# Designing a minibinder for a Gracilibacillus LXG domain-containing protein

The binder covers a largely helical surface of an LXG domain-containing protein from Gracilibacillus. Leucine, valine and isoleucine side chains form a nonpolar strip there, bordered by polar and charged residues. Every statement about binding here comes from computed structures, and nothing is measured.

Target sequence: MEKQLDVMKNVLGLSETVLEGVLHIQSALKERQMEETMYLFEDIIHAFATIENAINELDDEYVSEEVTNHMKKVQKGLEAAVQQYEVEISGRLQEVLQFNLVPATKNWKIALENQFNPLVLN

Starting 77-residue binder: EEEFLRRFDRVLDRIERRVRAFGGGEPAAELFEAMARLQAAHFRLLASSLGFPEEVIEEVERRFEERARAVRERARQ

Predicted structure:
């Protein structure tokens, strides 16, 4: 229980920095080359995978279907962004961020907060 | 615990080298901080998953903050 609460706290913290990272890429694309954002994007992908693994190790009673559905939406958004990095078209990446990945990540962070905050803040 | 923290330091070193390749100044320091903050949060989750004591988690944060400050100060010089 105490270990799972520590994991939940740090999942929330990492989810916040994942969102901040996605927003940083979105902002950076207005002035900078896609290549300069690729390393941050790679780190975001790895961080998201670590969150997936951490959530899978939590007892099922702590993980709602809502959280699972939002995880899937973020994964789809990440996959869409990978495709735009592969074709190296900044405008398409900006569209994926604006209309898919950023909204998905925001909603995902909210879903995680709704699930875990009642447990970790007590 | 020492090997975990040394790995975190090596990640920060790698980020600093990659960011330096894109030039210097405030934009490079901003990118470093974004990447380093993500990695600090990532390593804190890893530490909690591995059951490390809170001191390890706090040390990750301290090392991140110290490195970010140093990078920002160098960017202004």
């Amino acid at each position: 229980m105490e270990k799972q609460l520590d994991v939940m706290k740090n999942v929330l913290g990492l989810s916040e920095t994942v969102l901040e990272g996605v927003l940083h890429i979105q902002s950076a694309l207005k002035e900078r080359q896609m290549e300069e954002t690729m390393y941050l994007f790679e780190d975001i992908i790895h961080a998201f995978a670590t969150i997936e693994n951490a959530i899978n190790e939590l007892d099922d009673e702590y993980v709602s279907e809502e959280v699972t559905n939002h995880m899937k939406k973020v994964q789809k958004g990440l996959e869409a962004a990978v495709q735009q990095y592969e074709v190296e078209i900044s405008g398409r990446l900006q569209e994926v961020l604006q209309f898919n990945l950023v909204p998905a990540t925001k909603n995902w962070k909210i879903a995680l907060e709704n699930q875990f905050n009642p447990l970790v803040l007590n | 615990e020492e090997e975990f923290l040394r790995r975190f330091d090596r990640v920060l070193d790698r980020i600093e080298r990659r960011v330096r390749a894109f030039g210097g100044g405030e934009p490079a320091a901003e990118l470093f901080e974004a990447m380093a903050r993500l990695q600090a949060a990532h390593f804190r989750l890893l530490a909690s998953s591995l059951g490390f004591p809170e001191e390890v988690i706090e040390e990750v944060e301290r090392r991140f903050e110290e490195r970010a400050r140093a990078v920002r100060e160098r960017a202004r010089q």

The binder's second helix lies along the strip, while its first helix reaches the area around target Tyr39. Each candidate modifies the best design so far and is compared with it. Replacements and positions always refer to the binder.

## 1. Positions 44 and 45

Binder Arg44 grazes target Asn10, and Leu45 nestles among target Val7, Asn10, Val11, Leu14, Thr50, Ile51 and Ala54. What does Arg44Asp + Leu45Phe do?

Predicted binding is much weaker. Asp44 has no steady partner, Phe45 misses target Val7 and Ile51, and binder Arg37, Leu46 and Ser48 lose contacts. The rigid ring may fit this pocket less well than a branched leucine.

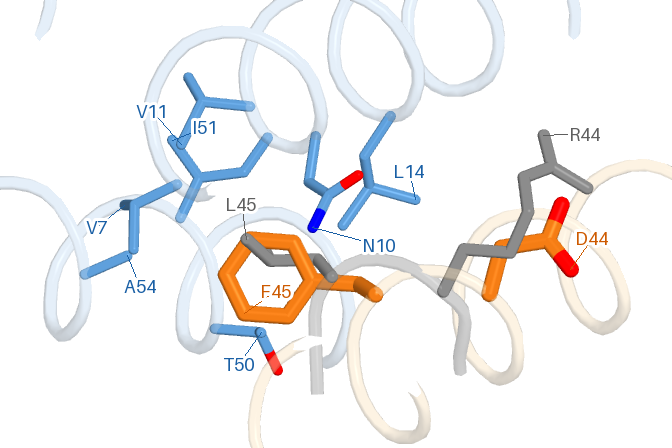
Leu45Phe and Arg44Asp near target Val7, Asn10, Leu14 and Ile51, with old side chains gray, new ones orange and target residues blue. These views use one predicted model apiece and draw its polar contacts as dashes; only those that persist from model to model count as bonds in the text.

## 2. Positions 44 and 48

Binder Ser48 rests against target Asp6 and hydrogen-bonds to Asn10, which Arg44 only brushes. How does Arg44Met + Ser48Lys fare?

It ranks far worse, and the complex cannot be modelled with confidence. Lysine may be too long to reproduce serine's close hydrogen bond, though the methionine could also contribute.

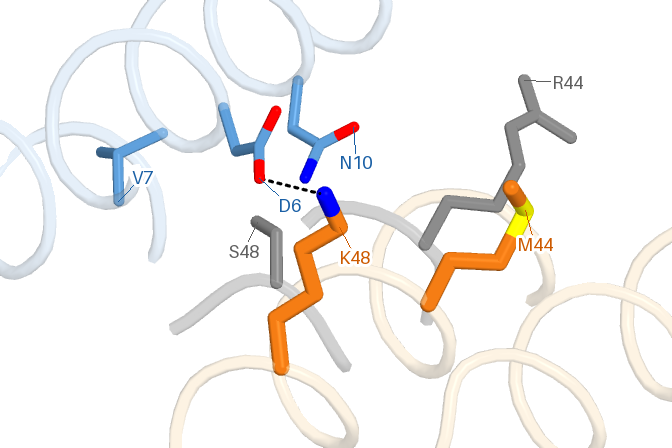
Ser48Lys and Arg44Met beside target Asp6, Val7 and Asn10.

## 3. Positions 22, 31, 46 and 48

Binder Phe22 lies against target Glu35, Glu36 and Tyr39, while Leu31 skims His24 and Glu36. Leu46 meets target Thr50, and Ser48 bonds to Asn10. What follows from Phe22Tyr + Leu31Ile + Leu46Lys + Ser48Asn?

Predicted affinity falls sharply. No reliable binding arrangement emerges, so blame cannot be assigned, but both the serine's hydrogen bond and the leucine's nonpolar contact are at risk.

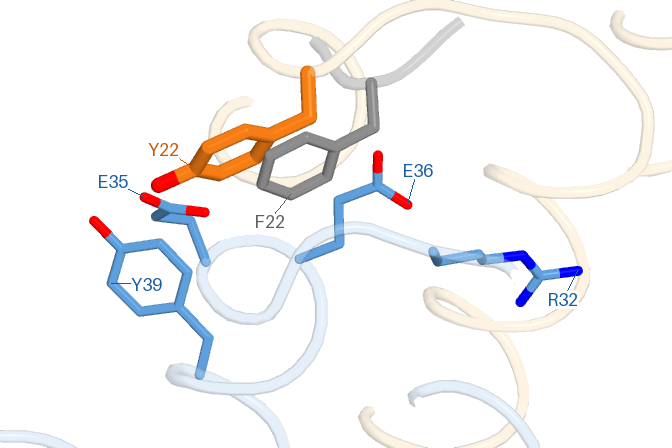
Phe22Tyr with target Arg32, Glu35, Glu36 and Tyr39.

## 4. Positions 30 and 42

Binder Glu30 lightly touches target His24. His42 sits among target Leu14, His46, Ala47 and Thr50, hydrogen-bonding to the threonine. What is the effect of Glu30Tyr + His42Phe?

The candidate ranks much worse. The binder shifts, bringing Phe42 against target Ala54 and Glu57 and leaving Tyr30 grazing Thr17. Phenylalanine cannot make the hydrogen bond, which may help hold the helix in register.

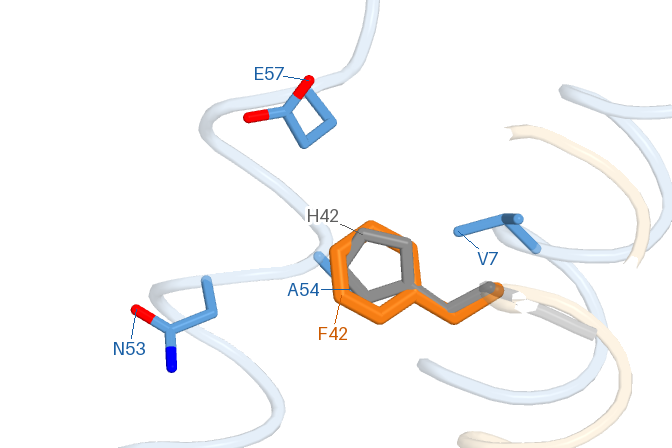
His42Phe with target Val7, Asn53, Ala54 and Glu57, the old binder laid onto the new pose.

## 5. Positions 45 and 51

Binder Leu45 fills the pocket lined by target Val7, Val11 and Ile51, and Gly51, in a loop, just reaches target Lys3. How does Leu45Phe + Gly51Asp compare?

Predicted binding weakens greatly. Asp51 forms no lasting pair with the lysine, and Phe45 lacks leucine's contacts with target Val7, Ile51 and Ala54. Phenylalanine has now shown similar losses alongside different replacements, which suggests a poor fit without isolating it.

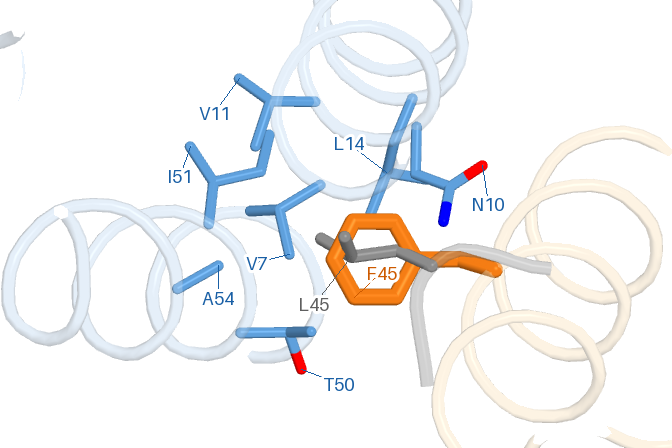
Leu45Phe among target Val7, Val11, Leu14, Ile51 and Ala54.

## 6. Positions 22 and 48

Binder Phe22 contacts target Glu35, Glu36 and Tyr39, and Ser48 lies by target Asp6 and Asn10. What happens with Phe22Tyr + Ser48Asp?

There is a large drop in predicted affinity, and the binder's placement is uncertain. Asp48 would bring negative charge close to target Asp6, a plausible penalty, though the tyrosine's share is unknown.

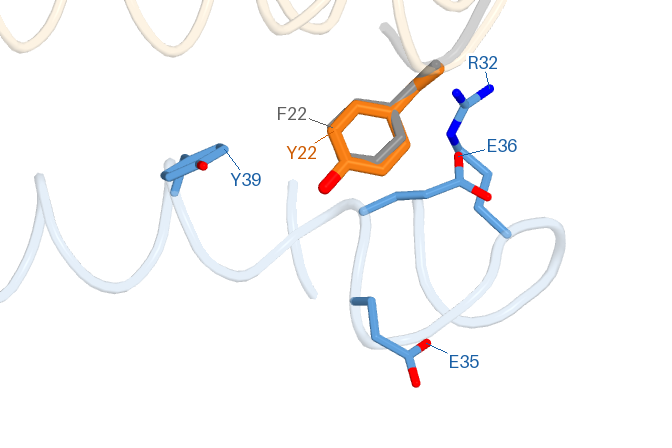
Phe22Tyr near target Glu35, Glu36 and Tyr39.

## 7. Positions 38, 42, 44 and 48

Binder Leu38 lies against target Thr17, Val18, Asp43 and Ile44. His42 bonds to target Thr50, Arg44 brushes Asn10, and Ser48 bonds to that asparagine. Where does Leu38Val + His42Asn + Arg44Lys + Ser48Lys rank?

It ranks far worse, yielding no trustworthy complex. The shorter valine may leave a gap just as the hydrogen bonds at positions 42 and 48 are disturbed.

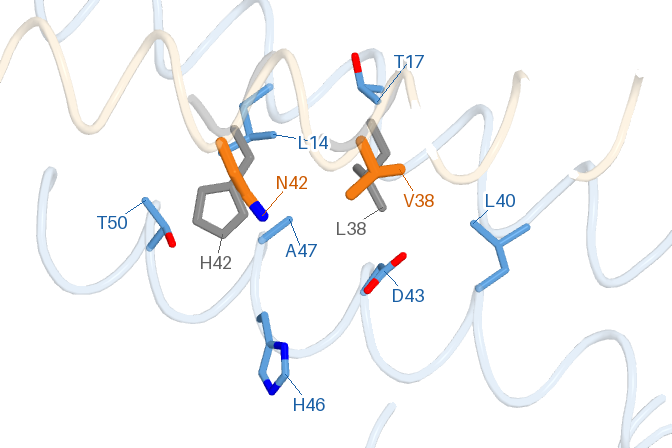
Leu38Val and His42Asn with target Leu14, Thr17, Asp43, His46 and Thr50.

## 8. Positions 30 and 42

Binder Glu30 grazes target His24, while His42 touches target His46 and hydrogen-bonds to Thr50. What does Glu30Asn + His42Glu do?

Predicted binding is stronger, and both replacements carry forward. Glu42 hydrogen-bonds to both target His46 and Thr50 while staying against Leu14 and Ala47. Asn30 still only grazes His24, and binder Leu45 loses touch with target Leu14. The carboxylate's added hydrogen bond is a likely reason for the gain, although neither replacement is tested alone.

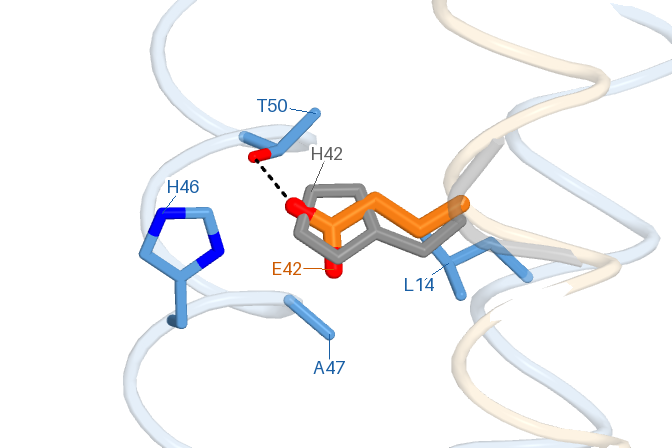
His42Glu with target Leu14, His46, Ala47 and Thr50.

## 9. Positions 22 and 44

Binder Phe22 spans target Glu35, Glu36 and Tyr39, and Arg44 makes slight contact with target Asn10. How does Phe22Val + Arg44Tyr fare?

Predicted affinity falls steeply. The binder sits differently, with Val22 touching only target Tyr39 and Tyr44 meeting Lys3. Either valine's short reach or the new ring could favor this rearrangement.

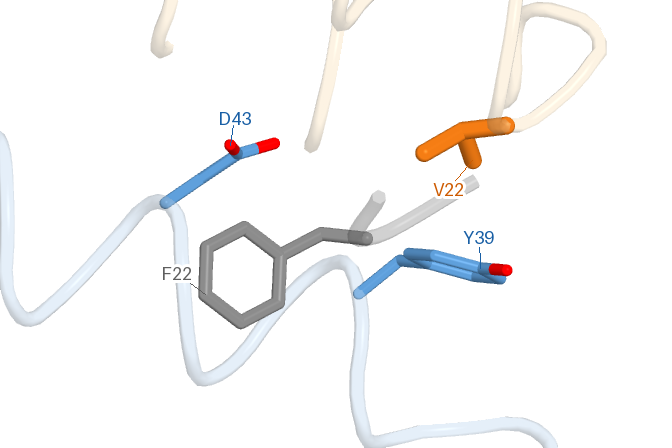
Phe22Val with target Tyr39 and Asp43, the old binder laid onto the new pose.

## 10. Positions 27, 41, 42 and 44

Binder Pro27 skims target Arg32, and Ala41 sits against Leu14 and Thr17. Glu42 bonds to target His46 and Thr50, and Arg44 brushes Asn10. What comes of Pro27Tyr + Ala41Tyr + Glu42Tyr + Arg44Ser?

The design ranks much worse, with no dependable model of the bound state. Neighboring tyrosines probably crowd a close-fitting stretch, and the carboxylate is gone too.

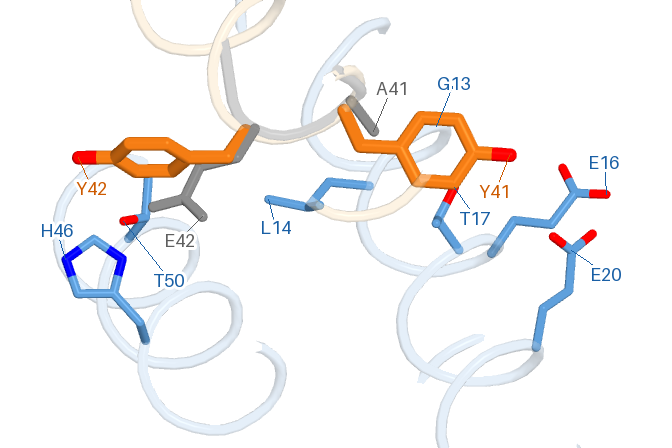
Glu42Tyr and Ala41Tyr near target Leu14, Thr17, His46 and Thr50, the variant laid onto the earlier design's pose.

## 11. Positions 38 and 46

Binder Leu38 is surrounded by target Thr17, Val18, Asp43, Ile44 and Ala47, and Leu46 leans on target Thr50. What is expected of Leu38Asp + Leu46His?

Predicted binding is far weaker, and no convincing arrangement is found. Asp38 would bury a charge in a mostly nonpolar site beside target Asp43, making it the likelier cause.

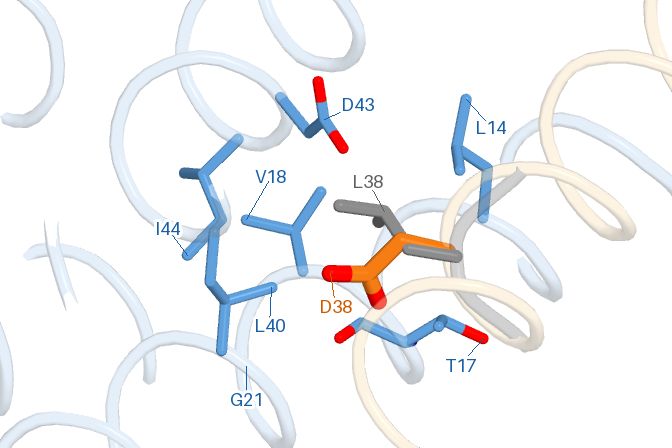
Leu38Asp among target Thr17, Val18, Asp43 and Ile44, the variant laid onto the earlier design's pose.

## 12. Positions 18, 22, 34 and 44

Binder Arg18 rests on target Tyr39, and Phe22 on Glu35, Glu36 and Tyr39. Ala34 meets target His24, and Arg44 grazes Asn10. How does Arg18Glu + Phe22Leu + Ala34Val + Arg44Lys compare?

Predicted affinity rises, and the whole set joins the best design so far. Val34 reaches target Leu40 as well as His24, Leu22 keeps Glu36 and Tyr39, and Lys44 still grazes Asn10. Glu18 stays on target Tyr39 but lies near the like-charged Asp43, which gains a salt bridge with binder Arg14. That bridge and valine's extra nonpolar contact may outweigh the repulsion, but the credit cannot be divided.

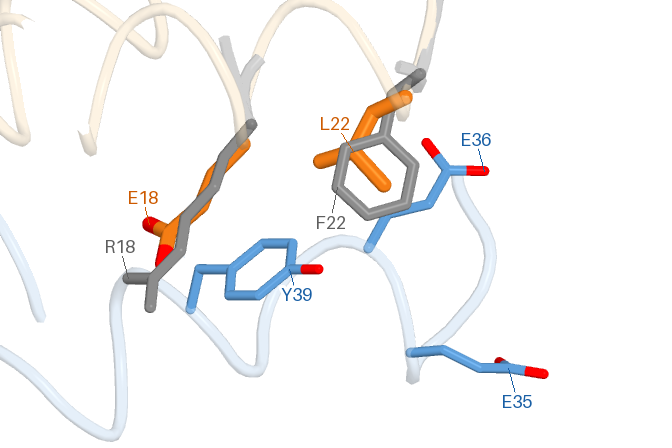
Phe22Leu and Arg18Glu beside target Glu35, Glu36 and Tyr39.

## 13. Positions 18, 22, 42 and 46

Binder Glu18 and Leu22 both touch target Tyr39, with Leu22 also against Glu36. Glu42 bonds to target His46 and Thr50, and Leu46 rests on that threonine. What does Glu18Asp + Leu22Glu + Glu42Tyr + Leu46Trp do?

It ranks far worse. Asp18 and Trp46 have no steady partners, and Glu22 puts negative charge beside target Glu36. Tyr42 bonds to target His46 but not Thr50. Target Asp43 gains a hydrogen bond from binder Gln39 but loses its salt bridge with Arg14. The losses probably add up.

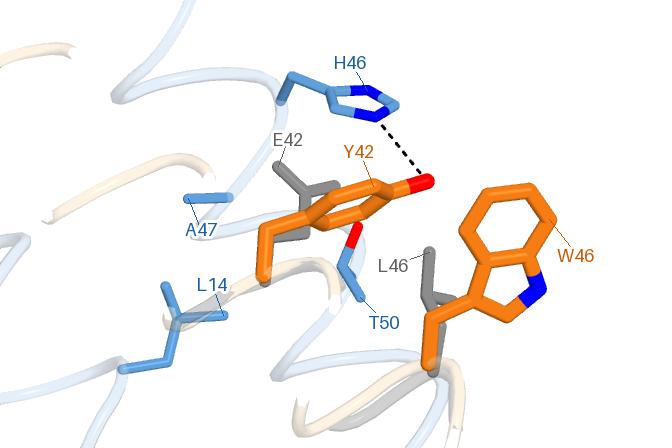
Glu42Tyr and Leu46Trp with target Leu14, His46, Ala47 and Thr50.

## 14. Positions 34, 44, 45 and 46

Binder Val34 contacts target His24 and Leu40, and Lys44 skims Asn10. Leu45 occupies the pocket by target Val11 and Ile51, and Leu46 meets Thr50. What follows from Val34Tyr + Lys44Arg + Leu45Ala + Leu46Gln?

Predicted affinity drops greatly, and the binder cannot be placed reliably. Alanine would leave the pocket largely empty, while tyrosine may be too bulky for position 34.

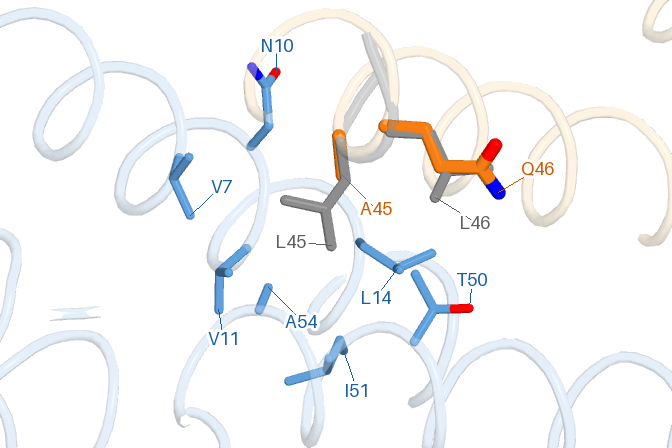
Leu45Ala and Leu46Gln near target Val7, Val11, Thr50 and Ile51, the variant laid onto the earlier design's pose.

## 15. Positions 27, 41, 42 and 49

Binder Pro27 brushes target Arg32, Ala41 faces Leu14 and Thr17, and Glu42 bonds to His46 and Thr50. The backbone of binder Ser49 hydrogen-bonds to target Lys3. How does Pro27Ala + Ala41Val + Glu42Leu + Ser49Pro fare?

Much weaker binding is predicted, with the geometry left in doubt. Leucine cannot make glutamate's hydrogen bonds, valine may crowd position 41, and proline could distort the end of the helix.

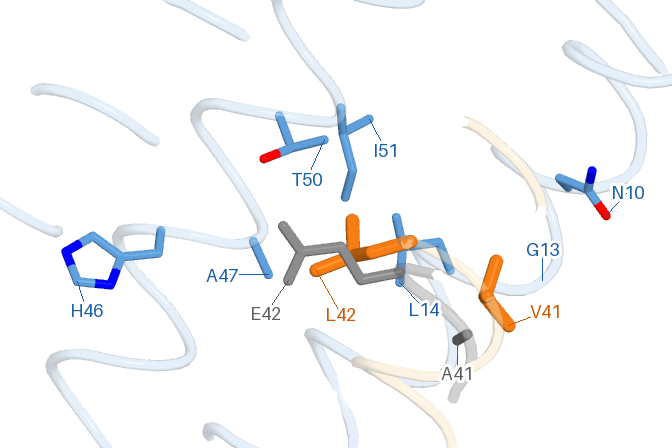
Glu42Leu and Ala41Val with target Gly13, Leu14, His46 and Thr50.

## 16. Positions 15, 22, 37 and 61

Binder Ile15 and Glu61 have no steady target contacts. Leu22 lies against target Glu36 and Tyr39, and Arg37 against Thr17. Where does Ile15Val + Leu22Ser + Arg37Lys + Glu61Gln rank?

It ranks much worse, even though Lys37 keeps target Thr17 and adds a salt bridge to Glu20. Val15, Ser22 and Gln61 make no lasting target contacts, and smaller contacts come and go elsewhere. Losing leucine's cover over target Tyr39 is a plausible cause, though Val15 might also loosen the binder's own fold.

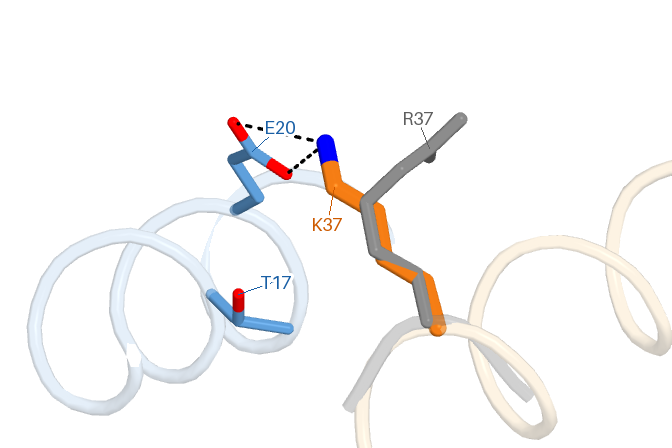
Arg37Lys beside target Thr17 and Glu20.

## 17. Positions 45 and 48

Binder Leu45 sits in its largely nonpolar pocket, and Ser48 touches target Asp6 and Val7 while bonding to Asn10. What is the effect of Leu45Ser + Ser48Asp?

Predicted affinity falls a long way. The binder adopts another orientation, in which Ser45 only grazes target His24 and Asp48 has no steady partner. This end of the helix has probably lost its anchorage.

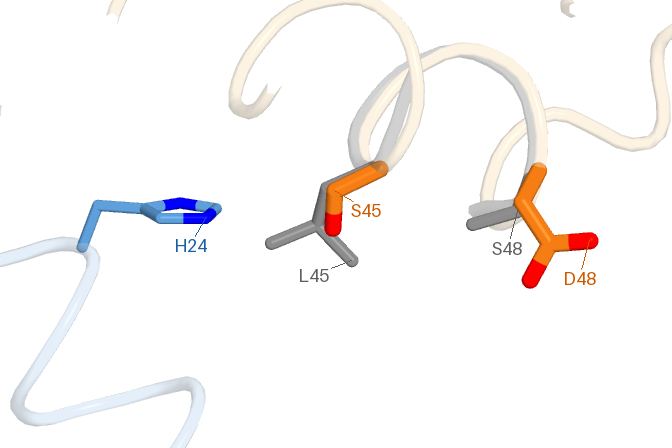
Leu45Ser and Ser48Asp with target His24, the old binder laid onto the new pose.

## 18. Positions 37, 49, 50 and 58

Binder Arg37 rests on target Thr17, and the Ser49 backbone bonds to target Lys3. Binder Leu50 and Glu58 lack steady target contacts. What does Arg37Lys + Ser49Met + Leu50Lys + Glu58Asp do?

Predicted binding is essentially unchanged, and the replacements are not kept. Lys37 again pairs with target Glu20, and Met49 retains the backbone bond while reaching target Val7, Asn53 and Ala54. Lys50 and Asp58 remain unengaged. The contacts do not explain why these additions bring no gain.

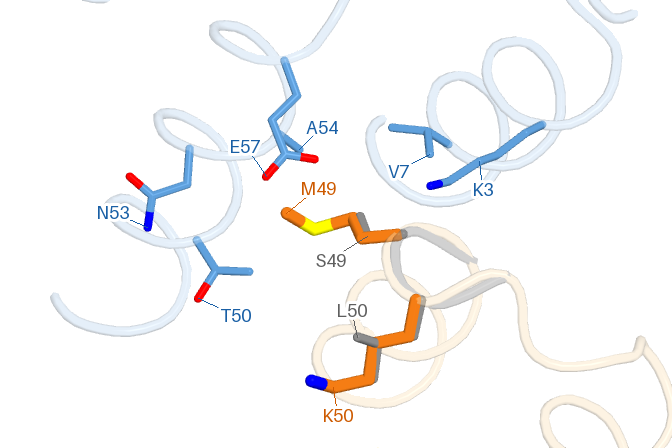
Ser49Met and Leu50Lys near target Lys3, Val7, Asn53 and Ala54.

## 19. Positions 35, 39, 45 and 46

Binder Met35 lies against target Tyr39 and Leu40, and Gln39 now only brushes target Asp43. Leu45 fills its pocket, and Leu46 meets target Thr50. How does Met35Gln + Gln39Arg + Leu45Arg + Leu46Arg compare?

The candidate ranks far worse and gives no credible complex. Polar or charged groups take over several nonpolar contacts, and burying Arg45 is likely to be especially costly.

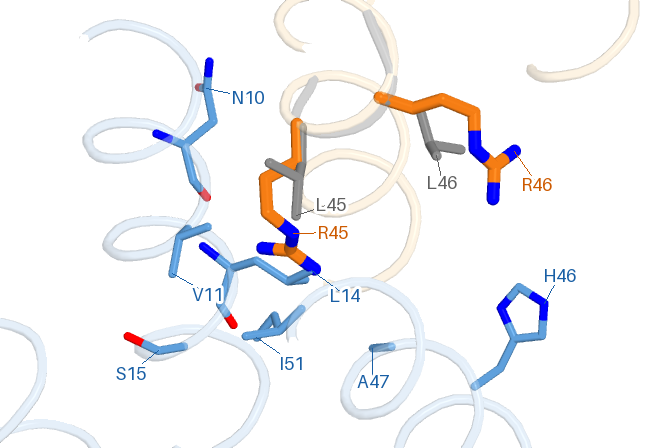
Leu45Arg and Leu46Arg near target Val11, Leu14, Ala47 and Ile51, the variant laid onto the earlier design's pose.

## The best design and what the target wants

Candidate 12 is the best overall, carrying Arg18Glu + Phe22Leu + Glu30Asn + Ala34Val + His42Glu + Arg44Lys. It ranks far better than the starting binder, and its interface is predicted with confidence.

Final sequence: EEEFLRRFDRVLDRIEREVRALGGGEPAANLFEVMARLQAAEFKLLASSLGFPEEVIEEVERRFEERARAVRERARQ

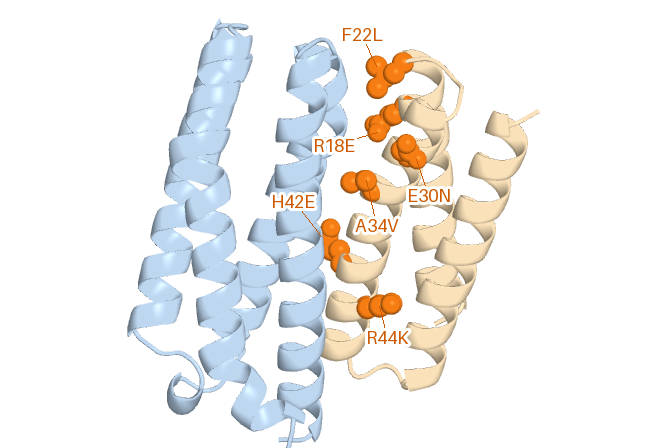
The final complex, with the target pale blue, the binder pale orange and side chains that differ from the start as orange spheres.

The predictions favor a second helix that fits the nonpolar strip closely. Binder Leu45 fills the pocket around target Val7, Val11 and Ile51, and Leu38 sits by target Val18 and Ile44. They are supported by a small Ala41, by Leu46 against target Thr50, and by Val34 and Met35 against target Leu40.

Among polar contacts, the predictions favor glutamate at position 42, bonding to target His46 and Thr50, and a compact serine at 48, bonding to target Asn10. On the first helix, they favor leucine at 22 against target Tyr39 and Arg14 paired with target Asp43. Positions 37 and 49 accept lysine and methionine, without a predicted gain.

The predictions disfavor aromatic, small or charged residues at position 45, shortening or charging 38, enlarging 41, losing the Thr50 hydrogen bond at 42, and larger or acidic residues at 48. Serine and glutamate at 22 also appear only in much worse-ranked candidates. Because every candidate combines replacements, these preferences are inferences rather than isolated effects.